Engineer: The target is a bacterial GTP-binding protein, or possibly one domain of it: MVEYAFTKVLVFSDTRVGVKTFITRYCNAYPENYKPTLGVNIFTLDIKTRKGEKVSIYFWDVAETPIWDSLKPIYYQLADAAVILYDITNVESIARITERCLKIRESSGDIPLMLLGNKVDIEDKREVSKEQGIEIQNRHNISFFEEVSFNTGENVNDALEEFTRIIIDHYRLNRGE

The starting design is a two-helix minibinder: EEAKERDYMERKKALHEQYYDGLKKARDNYEKNGGDEEALKTAIERIAKKYFAMEKALQEADKKEREEQ

Predicted structure:
């Protein structure tokens, strides 16, 4: 059975809390002393497909402060996929999605993208409609979109399974299969 | 074919682990040497550029092997 390693899957978010929650609850955790890595934090997810394929996904949470600007071109190139996170309770969290999609396409080409709207469990504070998420998905040809809750787990495992399948399919197409 | 693909994936993973180990060593040196931020940034940039070049070379070698079959 083939064991896949997708060693660069970029993660973008305008809110750090959502990224930390995703990493803590769903990824192979690093020690509790989460110190900023040097311009990037790398976290892993091991998942098994329904066909029994073992997949290791290495997420790259690239620091966006100006002191690391010289590293961004290096980090954004040759990515296997990218995940874009926003917060459905905060309309400002979608402000940079277009910029990020354009940068990813420029640096890594036509790789799979996943868009996740976090905090679906807090419907009474919604500021971003599901229709707005779908419109963003269509505008940028994003491979997969879902609203999730990292706090409750709603839709998270299904999204990860579907995105993993999409990444594998993309990899196979690029190998001529 | 599966054996070659398995080898490629193993090499890809090993290369990534070398890169990450390099970053950890640079951080460790930063902490031992009094927190020289410019030396740290220079080391990280050097390590990252080396990793990118090796990753690109690995991908090109794999593509060439597939085309020769």
């Amino acid at each position: 059975m083939v064991e896949y390693a997708f060693t660069k899957v970029l993660v973008f978010s305008d809110t750090r809390v959502g990224v930390k929650t995703f990493i803590t609850r769903y990824c192979n955790a690093y020690p509790e002393n989460y110190k900023p890595t040097l311009g990037v934090n790398i976290f892993t997810l091991d998942i098994k497909t329904r066909k029994g394929e073992k997949v290791s996904i290495y997420f790259w949470d690239v620091a966006e402060t100006p002191i690391w600007d010289s590293l961004k071109p290096i980090y954004y190139q040759l990515a296997d996929a990218a995940v874009i996170l926003y917060d459905i309770t905060n309309v400002e969290s979608i402000a940079r999605i277009t910029e990020r999609c354009l940068k990813i396409r420029e640096s890594s080409g036509d790789i799979p993208l996943m868009l996740l709207g976090n905090k679906v469990d807090i419907e009474d504070k919604r500021e971003v409609s599901k229709e707005q998420g779908i419109e963003i998905q269509n505008r940028h040809n994003i491979s997969f979109f879902e609203e999730v809750s990292f706090n409750t787990g709603e839709n998270v495992n299904d999204a990860l399974e579907e995105f993993t399948r999409i990444i594998i399919d993309h990899y196979r197409l690029n190998r001529g299969e | 074919e599966e054996a070659k693909e398995r080898d490629y994936m193993e090499r890809k993973k090993a290369l990534h682990e070398q890169y990450y180990d390099g970053l950890k060593k640079a951080r460790d040196n930063y902490e031992k040497n009094g927190g020289d931020e410019e030396a740290l940034k220079t080391a990280i940039e050097r390590i990252a550029k080396k990793y990118f070049a090796m990753e690109k070379a690995l991908q090109e070698a794999d593509k060439k092997e597939r085309e020769e079959q």

What is the site like?

Analyst: It spans strands, loops and helices, mixing hydrophobic and charged patches. Every structure and binding outcome here is computed, not measured.

Engineer: Do the binder changes Y to Q at position 8 and K to Y at 12 enhance binding?

Analyst: No, predicted binding is greatly diminished. In the first helix, K12 hydrogen-bonds to target A5's backbone and pairs with target D80, while Y8 grazes target Y171. Losing that charge pair may matter, but the variant cannot be placed reliably.

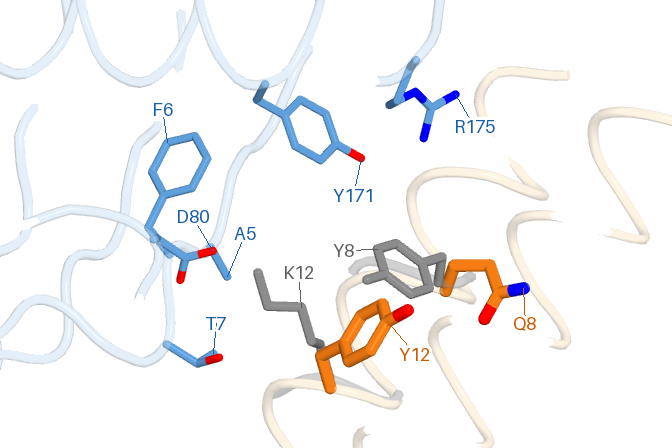
Changes at 8 and 12 near target D80 and Y171, with old side chains gray, new ones orange and target residues blue. These views use one predicted model apiece and draw its polar contacts as dashes; the discussion ignores those that don't recur across predictions.

Engineer: Do E to D at 2, A to V at 48 and Y to F at 51 make a stronger partner?

Analyst: No, a weaker one, as modelled. D2 loses a glancing contact with target V2. In the second helix, V48 adds target Y75 to I74, and F51 keeps target W60. These contacts don't explain the drop.

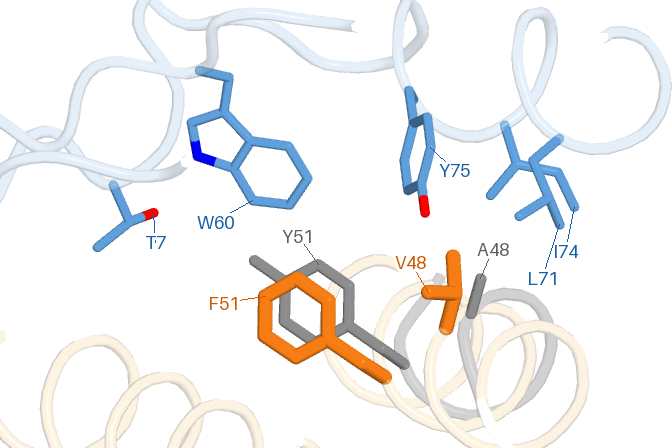
Changes at 48 and 51 near target W60, I74 and Y75.

Engineer: Is complex formation favoured by E to L at 5 and Y to L at 20?

Analyst: Favoured, in prediction, so this becomes the current lead. L5 gives up polar bonds to target Y171 and R172 but gains packing against Y4 and removes a negative charge near E177. L20 keeps target I42 and exchanges Y30 for Y58. Leucine plausibly suits both greasy patches.

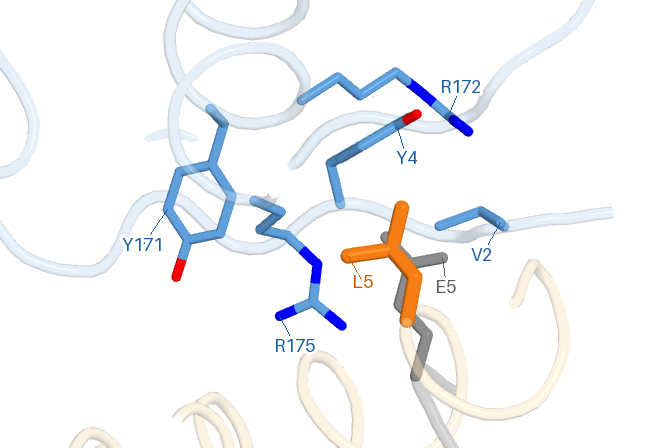
E to L at 5 near target V2, Y4 and R175.

Engineer: Is the version with R to Q at 6 and H to V at 16 a better binder?

Analyst: Yes, it is predicted to be better, and both changes carry forward. Q6 hydrogen-bonds to target E3's backbone, where arginine only brushed the chain's start. V16 retains target T7 and Y58, and neighbouring binder E17 now bonds to Y58. Either change could be responsible.

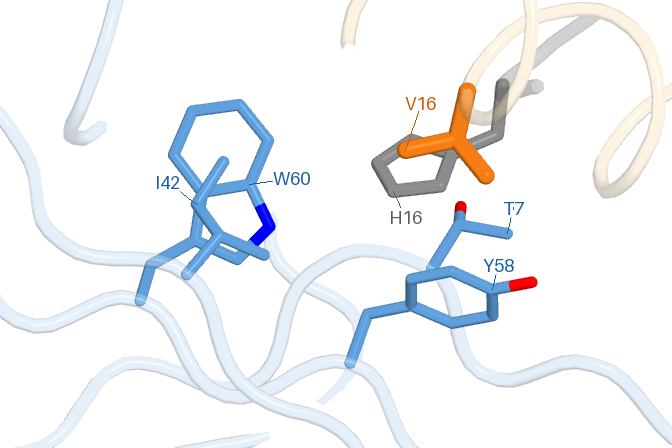
H to V at 16 near target T7 and Y58.

Engineer: Do Q to L at 6, K to I at 24 and D to E at 62 reduce binding?

Analyst: Yes, they reduce predicted binding. Leucine's side chain cannot hydrogen-bond to target E3, a possible cause. I24 makes only faint contacts, and E62 preserves the salt bridge to target R175.

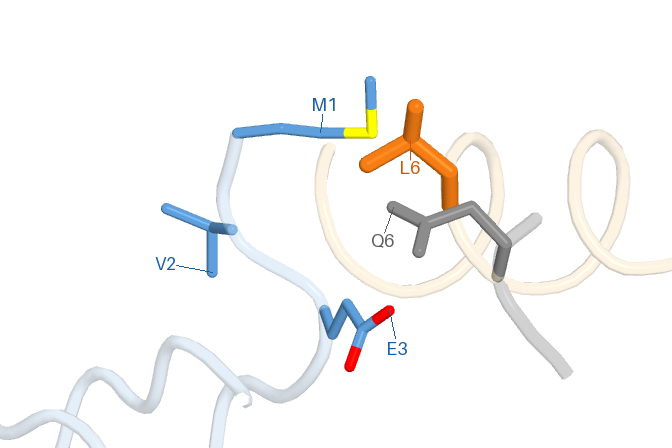
Q to L at 6 near target V2 and E3.

Engineer: Is binding enhanced by Y to Q at 8 and A to R at 48?

Analyst: No, it is sharply diminished in the model. Q8 trades packing against target Y171 for hydrogen bonds, and R48 bonds to target Y75. However, binder K12 and K13 lose hydrogen bonds, perhaps because the bulky arginine shifts the fit.

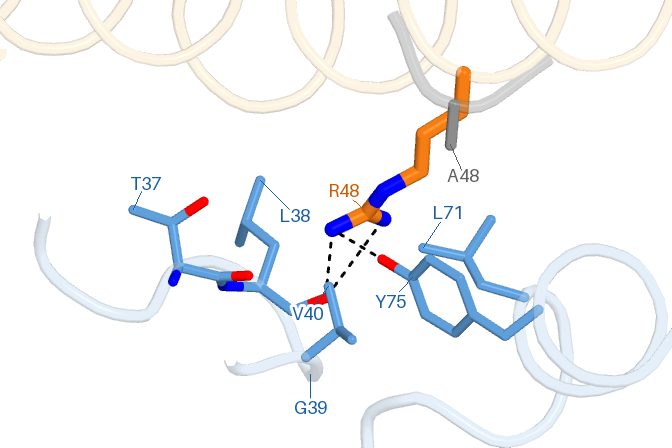
A to R at 48 near target L71 and Y75.

Engineer: Do L to W at 5 and E to V at 45 give a stronger partner?

Analyst: No, a much weaker one is predicted. W5 reaches target Y4 and Y171 but leaves V2, and binder Q6 loses its bond. V45 keeps target L71 but cannot bond to S70. Both bulk and lost polarity are suspects.

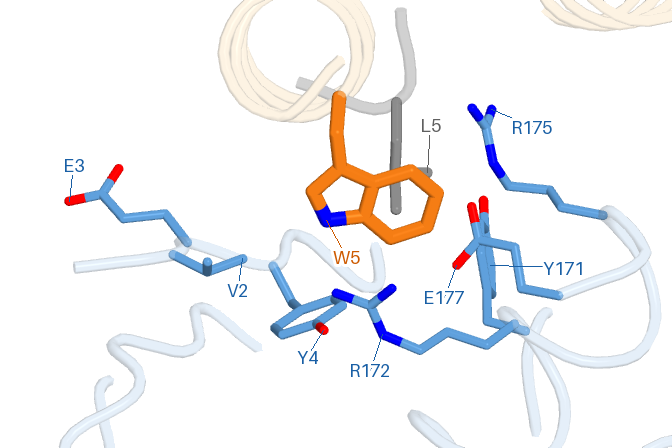
L to W at 5 near target Y4, Y171 and R175.

Engineer: Do L to Q at 5, L to Y at 20 and L to W at 23 favour the complex?

Analyst: It is strongly disfavoured, computationally. Q5 swaps packing on target V2 and R175 for a bond to E3's backbone. Y20 loses target Y58, while W23 gains target L38 and G39. Reduced packing at 5 and 20 may outweigh that gain.

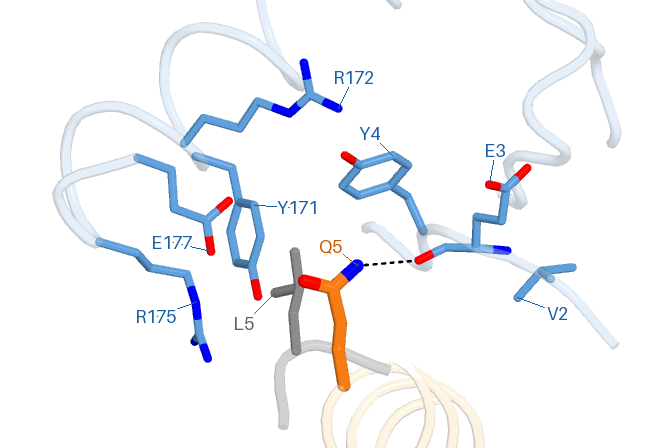
L to Q at 5 near target V2, E3 and R175.

Engineer: Do M to D at 9, K to R at 13 and R to K at 66 make a better binder?

Analyst: No, a far poorer one, as predicted. M9 nestles among target Y4, A5 and Y171, where aspartate's charge is probably costly despite bonding to Y171. R13 exchanges a bond to target S56 for a salt bridge with E3. K66 remains beside the like-charged target R175.

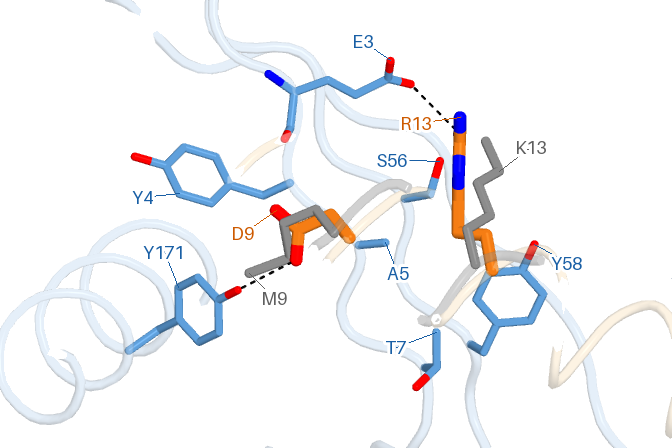
Changes at 9 and 13 near target E3, Y4, S56 and Y171.

Engineer: Do L to I at 5, Y to P at 8 and K to S at 13 reduce binding?

Analyst: Yes, modelled binding falls. Positions 5 and 8 lose steady contact, and S13 no longer bonds to target S56. Proline may also distort the first helix.

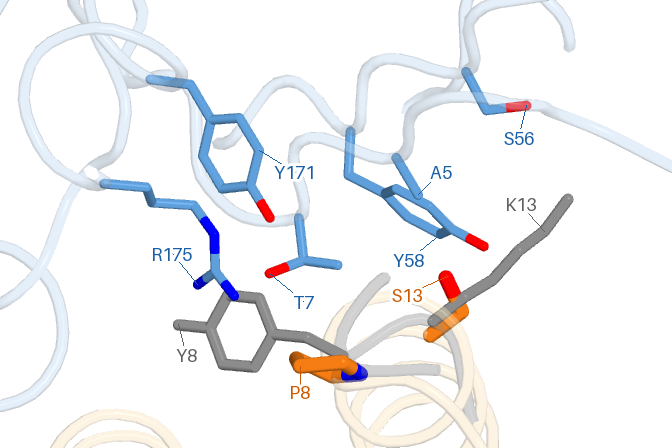
Changes at 8 and 13 near target S56 and Y171.

Engineer: Do M to Q at 9 and V to M at 16 enhance binding?

Analyst: No, predicted binding is diminished. Q9 keeps target Y4 but replaces packing on A5 and Y171 with hydrogen bonds. M16 adds target W60, while binder K12 loses bonds to target T7 and Y171. The new bonds may not repay those losses.

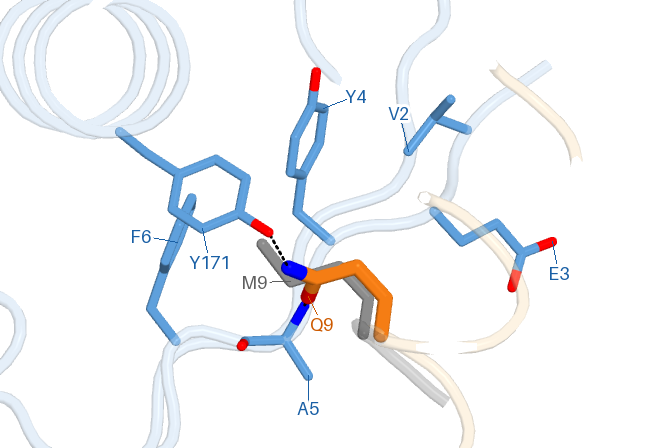
M to Q at 9 near target Y4, A5 and Y171.

Engineer: Do N to D at 29, I to Y at 44 and F to N at 52 give a stronger partner?

Analyst: Yes, a stronger predicted partner, and the current lead takes all three. Y44 keeps target W68 and shifts from L38 to G39. N52 keeps target L78 and replaces other packing with bonds to K8 and I74's backbone, suggesting this edge welcomes polarity. Binder L23 also settles against target V40 and I42. D29 makes no lasting contact, though the trial isolates no single change.

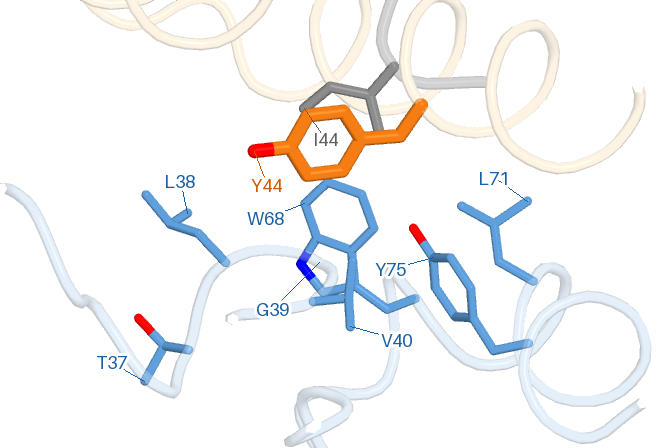
I to Y at 44 near target G39 and W68.

Engineer: Is the complex favoured by M to Q at 9 and R to L at 27?

Analyst: Disfavoured, in the model. Q9 again trades packing for hydrogen bonds. L27 touches target Y34 but abandons L38 and the backbone bond to N33, and binder L23 loses its packing. That loop may prefer arginine's reach.

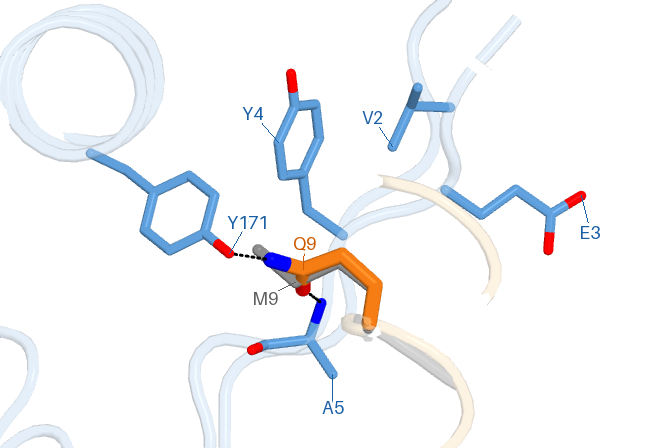
M to Q at 9 beside target A5 and Y171.

Engineer: Do M to Q at 9 and K to T at 56 make a better binder?

Analyst: No, a poorer one is expected. Position 56 only skims target L78 either way, so suspicion falls on Q9's reduced packing. Binder L23 again loses its contacts.

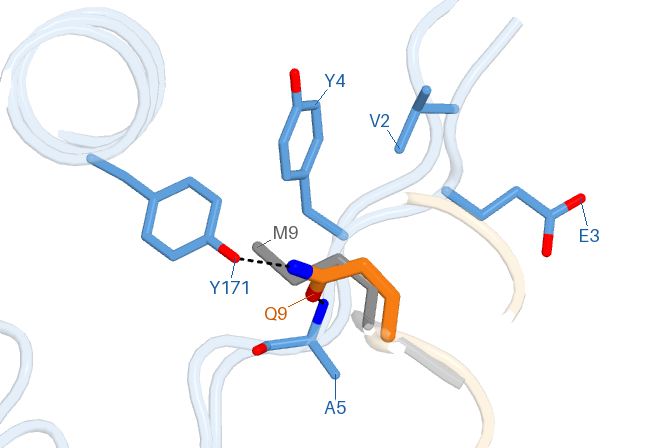
M to Q at 9 with target Y4, A5 and Y171.

Engineer: Do L to Q at 23 and K to G at 50 reduce binding?

Analyst: No, predicted binding holds, and the current lead stays. Q23 replaces packing on target V40 and I42 with a bond to V40's backbone, perhaps an even exchange. Position 50 has no steady contact either way.

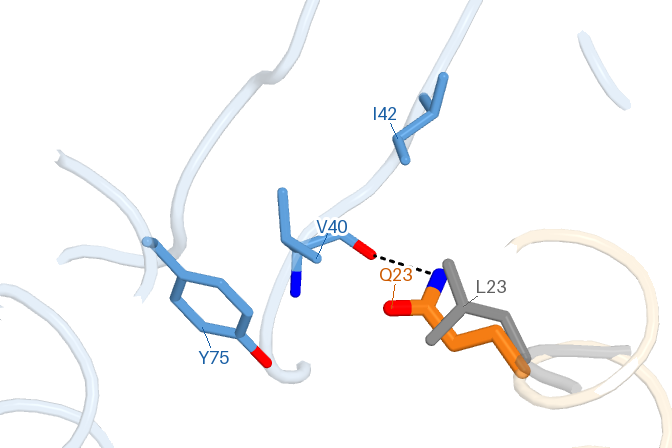
L to Q at 23 near target V40 and I42.

Engineer: Is binding enhanced by M to Q at 9, E to M at 55 and K to T at 56?

Analyst: No, it is essentially unaltered in prediction, so none is kept. Q9 bonds as before, and T56 remains peripheral. Since those two alone fare worse, M55 appears to compensate, probably because methionine suits target L78 better than glutamate does.

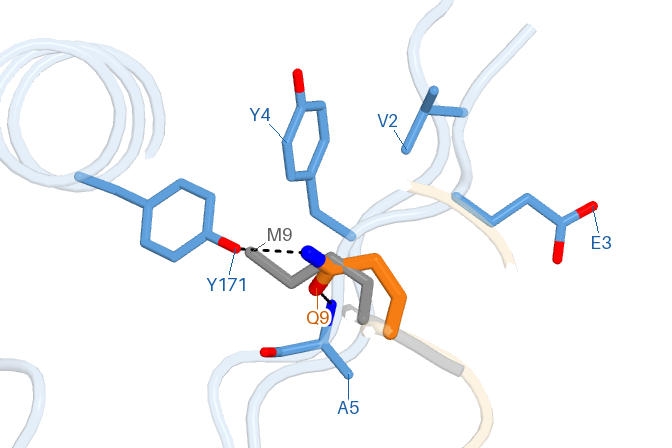
M to Q at 9 near target E3, Y4 and Y171.

Engineer: Which design is best overall?

Analyst: The one carrying L5, Q6, V16, L20, D29, Y44 and N52, predicted with a confident interface to bind far better than the start: EEAKLQDYMERKKALVEQYLDGLKKARDDYEKNGGDEEALKTAYERIAKKYNAMEKALQEADKKEREEQ

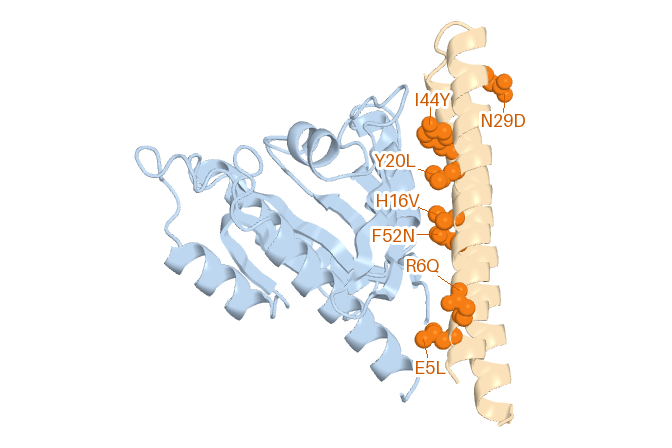
The final complex, with target pale blue, binder pale orange and changed side chains as orange spheres.

Engineer: What does this target want from a binder?

Analyst: Most changes come in groups, so individual preferences are inferences. The predictions favour binder L5, Y8 and M9 packing around target Y4 and Y171, with V16 and L20 against the strand residues T7, I42 and Y58. Among polar contacts, they favour binder Q6 at target E3, K12 at D80, K13 at S56 and R27 at N33. On the second helix, they favour an aromatic at 44 against target W68, a small residue at 48 and a hydrogen-bonding one at 52, with methionine at 55 promising.

Designs fare worse with larger, beta-branched or polar replacements at 5, without the ring at 8 or the lysine at 12, and usually with a polar residue at 9. Avoid assuming that an extra hydrogen bond repays lost packing.